Designing an antibody against a Nocardia thioredoxin

The target is thiol reductase thioredoxin from Nocardia arthritidis: MSDLCPVRRWQPDRGWETDMALKSVTNQSFDFDVLASDMPVAVHFYADWSEPCTRIGPILEAIARDYGDQLGVVRLNIDQNPATAKKYGVVDVPTINVYRGGEVVKTIVGAKPKAAIERELSPFIDLP

The starting binder is an antibody Fv, made of heavy-chain and light-chain variable domains: VH: QVQLQESGPGLVAPSQSLSITCTVSGFSLSSRSINWVRQPPGKGLEWLGMIRRLGKTAYNSALKSRLSISKDNSKSQVFLKMNSLHTDDTARYYCARSGRWLILYWGQGTTLTVSS VL: DIVLTQSPASLSASVGETVTITCRASGNINNNLAWYQQKQGKSPQLLVYSASFLEDGVPSRFSGSGSGTQYSLKINSLQPEDFGSYYCQHNNLYPYTFGGGTKLEIK

The site offers exposed backbone around target A21 to S24, nonpolar surface at F32 and V74, and negative charge at D33 and D38. Numbering is sequential along each chain. All structures and binding changes here come from computational prediction rather than measurement. Each candidate is compared with the parent, the best design up to that point.

Could light-chain Y49→F/Y96→K give the binder a tighter hold on the target? No, the predicted hold is far looser. In the parent, light-chain Y49 rests against target A21, and light-chain Y96 grazes target K23. A new lysine near K23 might be repelled, but the candidate cannot be placed reliably enough to check.

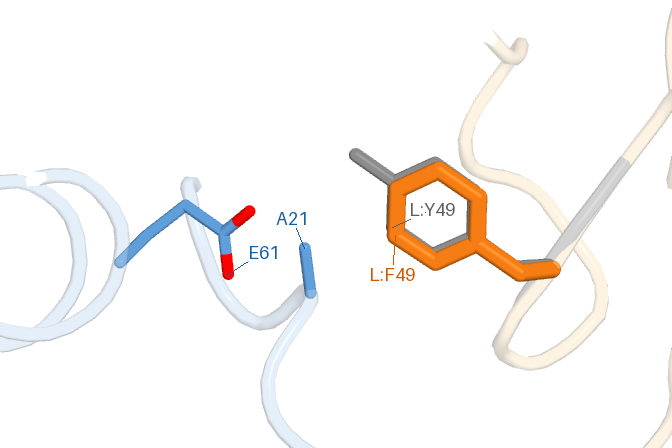
Light-chain Y49→F is overlaid on the parent's pose near target A21 and E61, with the old side chain gray, the new one orange and target residues blue. Only one of the repeated predictions is pictured each time, with dashes for its possible hydrogen bonds; only those that persist from model to model count as bonds in the text.

Does light-chain N30→D/Y96→N weaken or strengthen binding? It weakens predicted binding greatly. Light-chain N30 normally lies against target T26 and hydrogen-bonds through its backbone to target S24. Aspartate could keep such a bond, so the added charge or the lost tyrosine ring may matter more, though the modelled complex is too uncertain to tell.

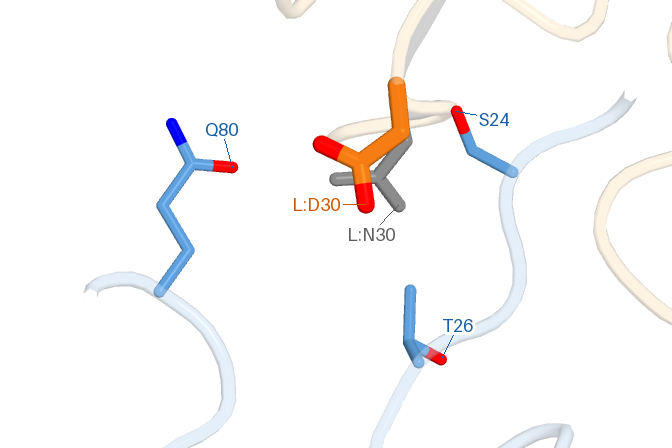
Light-chain N30→D is overlaid on the parent's pose near target S24 and T26.

What happens to affinity when heavy-chain L54→Q/light-chain L93→G is introduced? Predicted affinity falls sharply, and no dependable pose emerges. The parent's heavy-chain L54 meets target D38, partly through a backbone hydrogen bond, while light-chain L93 covers target Q28 and S29. Glycine removes that covering side chain and may loosen the loop.

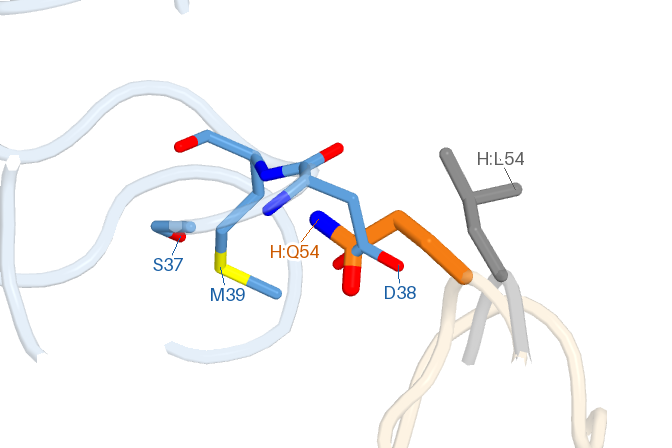
Heavy-chain L54→Q is overlaid on the parent's pose near target S37, D38 and M39.

Could heavy-chain R53→Y/K56→R tighten the hold? No, the computed hold is much looser. Heavy-chain R53 forms a salt bridge with target D38 and bonds to its backbone, while heavy-chain K56 leans on target F32. Tyrosine's rigid ring or arginine's broader tip may fit poorly, but without a trustworthy pose the cause stays open.

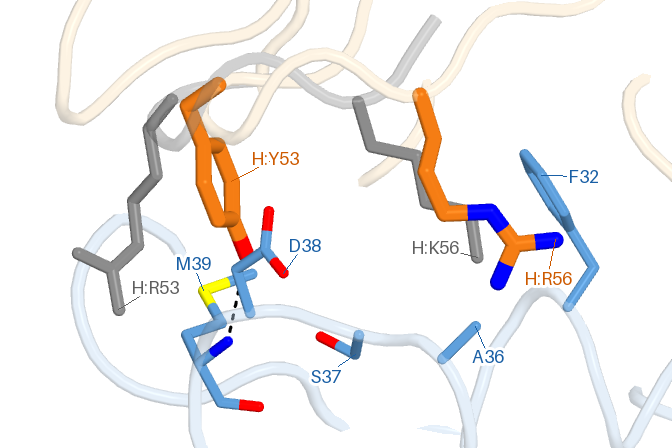
Heavy-chain R53→Y/K56→R is shown with target F32, A36 and D38.

Does heavy-chain K56→F/light-chain N32→D weaken or strengthen binding? Modelled binding weakens severely, leaving the binder's placement uncertain. Phenylalanine replaces a flexible neighbour of target F32. Light-chain N32 hydrogen-bonds to the backbone of target S24, and aspartate lacks its amide donor, which could contribute to the loss.

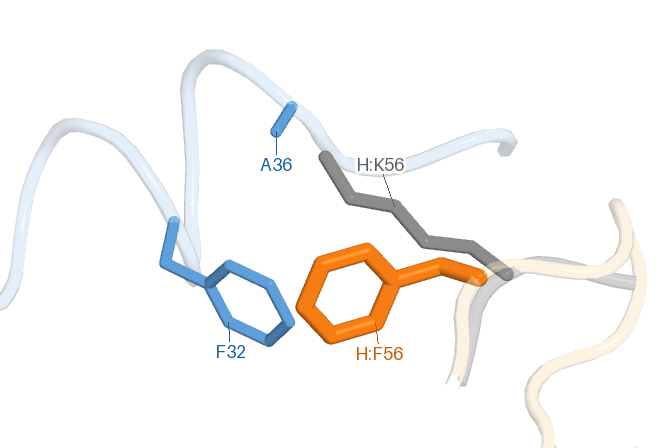
Heavy-chain K56→F is overlaid on the parent's pose near target F32 and A36.

What happens to affinity with heavy-chain R53→N/L54→K? Predicted affinity rises, and this candidate becomes the parent. Heavy-chain N53 gives up the salt bridge to target D38 but stays against it, bonding through its own backbone. Heavy-chain K54 makes no lasting contact. Meanwhile, heavy-chain R52 switches its salt bridge from target D33 to D38. The loop may settle better this way, although neither substitution can be credited alone.

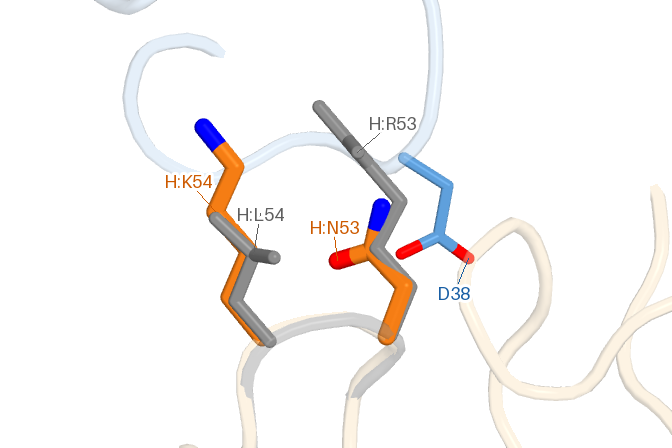
Heavy-chain R53→N/L54→K is shown near target D38, with the earlier binder overlaid on the candidate's pose.

Could heavy-chain R52→N/W101→F give a tighter hold? No, the predicted hold is looser. Heavy-chain N52 only brushes target F32 and A36, losing the salt bridge to D38, and heavy-chain N53 loses its backbone bond there too. Heavy-chain F101 still meets target K23, G72 and V74 but misses D33 and V41. Both replacements seem too small to cover the same ground.

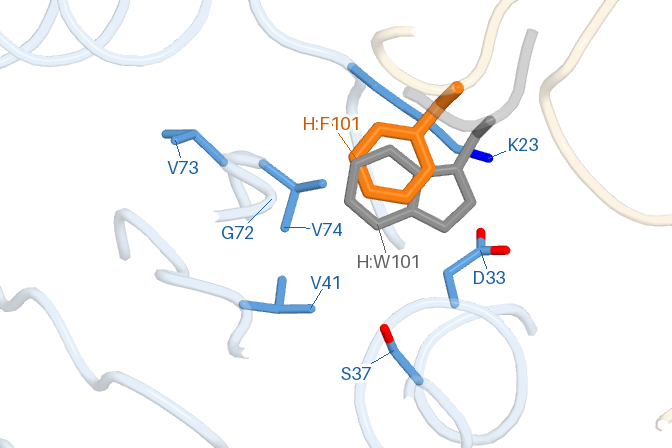
Heavy-chain W101→F is shown with target K23, D33, V41, G72 and V74.

Does heavy-chain K56→R/light-chain S50→R weaken or strengthen binding? It weakens computed binding greatly. Light-chain S50 sits against target A21, where arginine may be too bulky, though no reliable pose confirms this. Heavy-chain K56→R, beside target F32, also appears in an earlier losing pair and may share the blame.

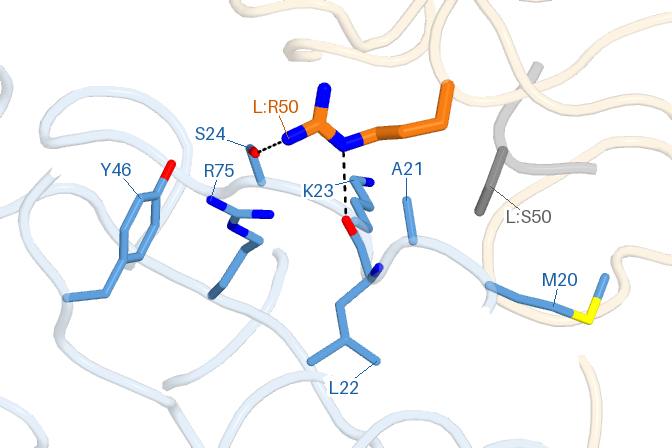
Light-chain S50→R is shown with target A21, L22, K23 and R75.

What happens to affinity when light-chain L93→S/Y94→N is introduced? Predicted affinity drops steeply. Light-chain S93 loses leucine's contact with target Q28 and S29, and light-chain N94 scarcely reaches target F32, which tyrosine lies against. Light-chain Y96 gains a hydrogen bond to target D33, but that apparently cannot make up for the lost packing.

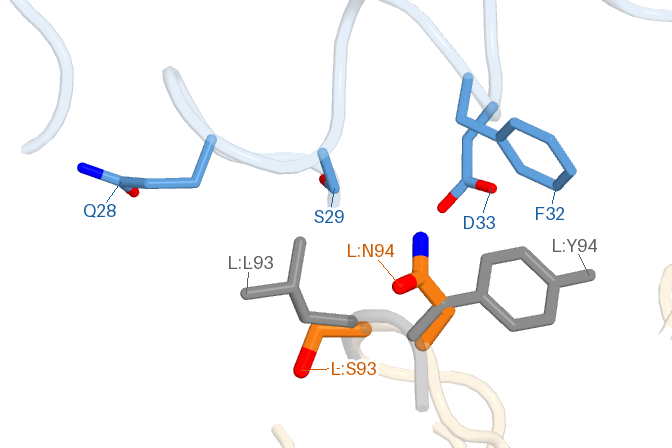
Light-chain L93→S/Y94→N is shown with target Q28, S29, F32 and D33.

Could light-chain Y49→D/S52→L tighten the hold? No, the modelled hold is far looser. The old side chains only skim target A21 and D19, respectively, and the new ones make no stable contact. Light-chain F53 trades target M20 for R65. These modest changes do not explain so large a loss.

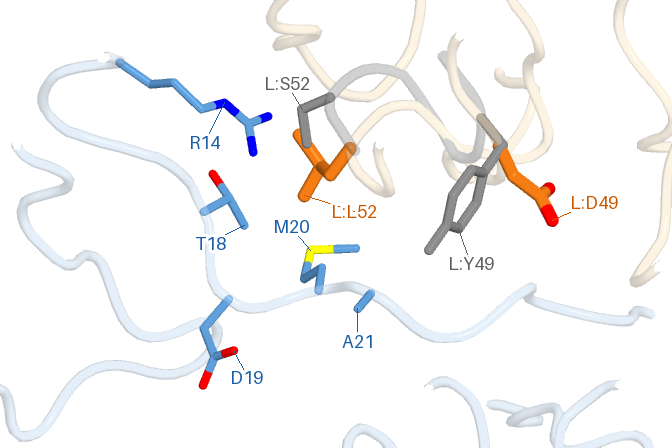
Light-chain Y49→D/S52→L is shown with target D19, M20 and A21.

Does heavy-chain R32→K/light-chain N32→F weaken or strengthen binding? Predicted binding weakens drastically, with no convincing pose. Both original residues hydrogen-bond to target backbone, heavy-chain R32 at D69 and light-chain N32 at S24. Lysine has less reach than arginine, and phenylalanine's ring cannot make such a bond, so either could be responsible.

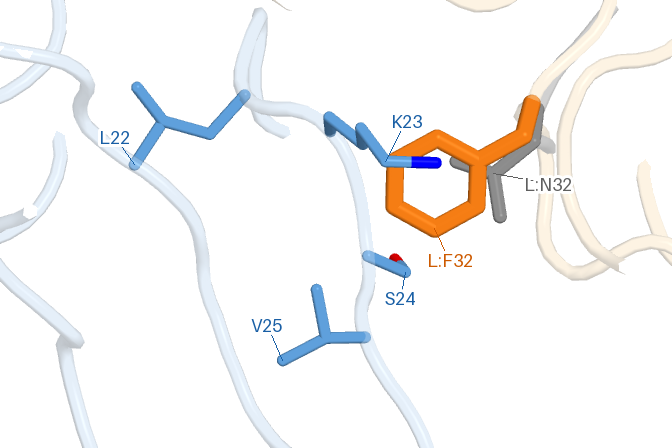
Light-chain N32→F is overlaid on the parent's pose near target K23 and S24.

What happens to affinity with heavy-chain R100→N/light-chain N92→T? Computed affinity holds about steady, and the parent is kept. Heavy-chain N100 touches target G68, whereas the arginine has no consistent partner. Light-chain T92 grazes target K23, S29 and D33 just as asparagine does. A new bond from light-chain Y96 to target D33 brings no evident net gain.

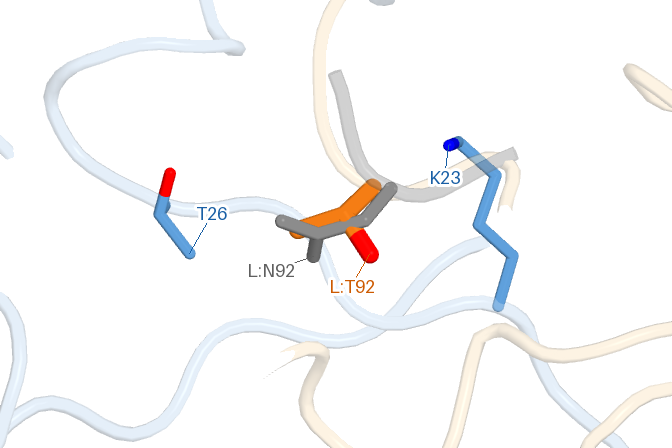
Light-chain N92→T is shown with target K23 and T26.

Could light-chain Y49→E/S50→N give a tighter hold? Yes, the predicted hold is tighter, and this candidate becomes the parent. Where serine simply touches target A21, light-chain N50 lies along A21, L22 and K23 and hydrogen-bonds to the backbone of A21 and K23. Light-chain E49 has no persistent contact. Heavy-chain R100 now bonds to the backbone of target A64 and R65, despite R65's like charge. The new amide is a plausible source of the gain, but it is not tested alone.

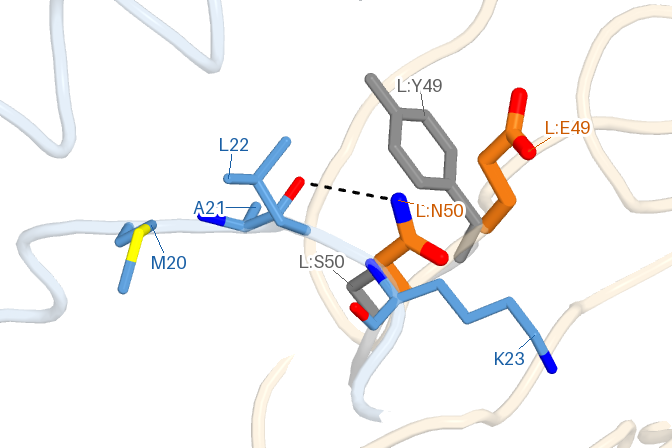
Light-chain Y49→E/S50→N is shown with target A21, L22 and K23.

Does heavy-chain R52→I/light-chain S52→G weaken or strengthen binding? It weakens modelled binding greatly. Heavy-chain I52 touches target F32 and A36 but loses arginine's salt bridge to D38 and its bond to the F32 backbone. The binder shifts, and although heavy-chain N53 gains bonds, heavy-chain R32 and S33 lose theirs to target D69 and D38. Light-chain G52 gives up only faint contacts, so the arginine looks like the costlier loss.

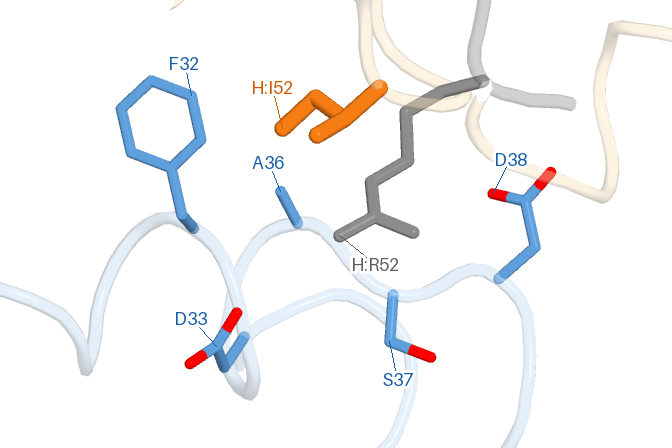
Heavy-chain R52→I is shown with target F32, A36 and D38.

What happens to affinity when heavy-chain R100→D/light-chain N50→T is introduced? Predicted affinity falls a long way. Heavy-chain D100 still touches target G68 but loses the bonds to the backbone of A64 and R65. Light-chain T50 keeps the bond to target A21 but lets go of K23. Shorter reach at either position could account for the drop.

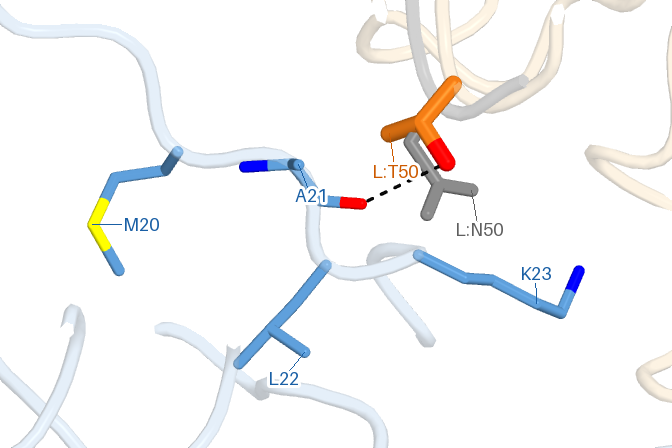
Light-chain N50→T is shown with target A21, L22 and K23.

The best design overall carries heavy-chain R53→N/L54→K and light-chain Y49→E/S50→N, and is predicted to bind far better than the start, with a confidently modelled interface: VH: QVQLQESGPGLVAPSQSLSITCTVSGFSLSSRSINWVRQPPGKGLEWLGMIRNKGKTAYNSALKSRLSISKDNSKSQVFLKMNSLHTDDTARYYCARSGRWLILYWGQGTTLTVSS VL: DIVLTQSPASLSASVGETVTITCRASGNINNNLAWYQQKQGKSPQLLVENASFLEDGVPSRFSGSGSGTQYSLKINSLQPEDFGSYYCQHNNLYPYTFGGGTKLEIK

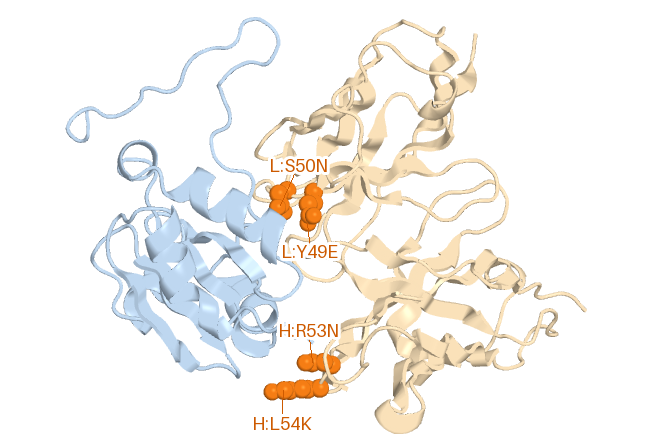
The whole complex is shown with the target pale blue, the binder pale orange and the side chains that differ from the start as orange spheres.

What does this target want from a binder? The predictions favor hydrogen-bond donors that reach its exposed backbone: asparagines at light-chain 32 and 50 for target A21 to S24, and arginines at heavy-chain 32 and 100 for target D69, A64 and R65. Heavy-chain R100 makes those bonds only after the light-chain substitutions, so its value appears to depend on context. Around target D38, the predictions favor a salt bridge from heavy-chain R52, supported by the small polar heavy-chain S33 and N53.

They also favor substantial packing side chains: heavy-chain W101 against target K23, V41 and V74, light-chain L93 over target Q28 and S29, and light-chain Y94 with heavy-chain K56 around target F32. They argue against shrinking that tryptophan, leucine or tyrosine, replacing heavy-chain K56 or light-chain Y96, removing the charge at heavy-chain 52, or trading the backbone-binding residues for acidic, aromatic or shorter ones. Because every candidate pairs substitutions, each preference at a single position remains an inference.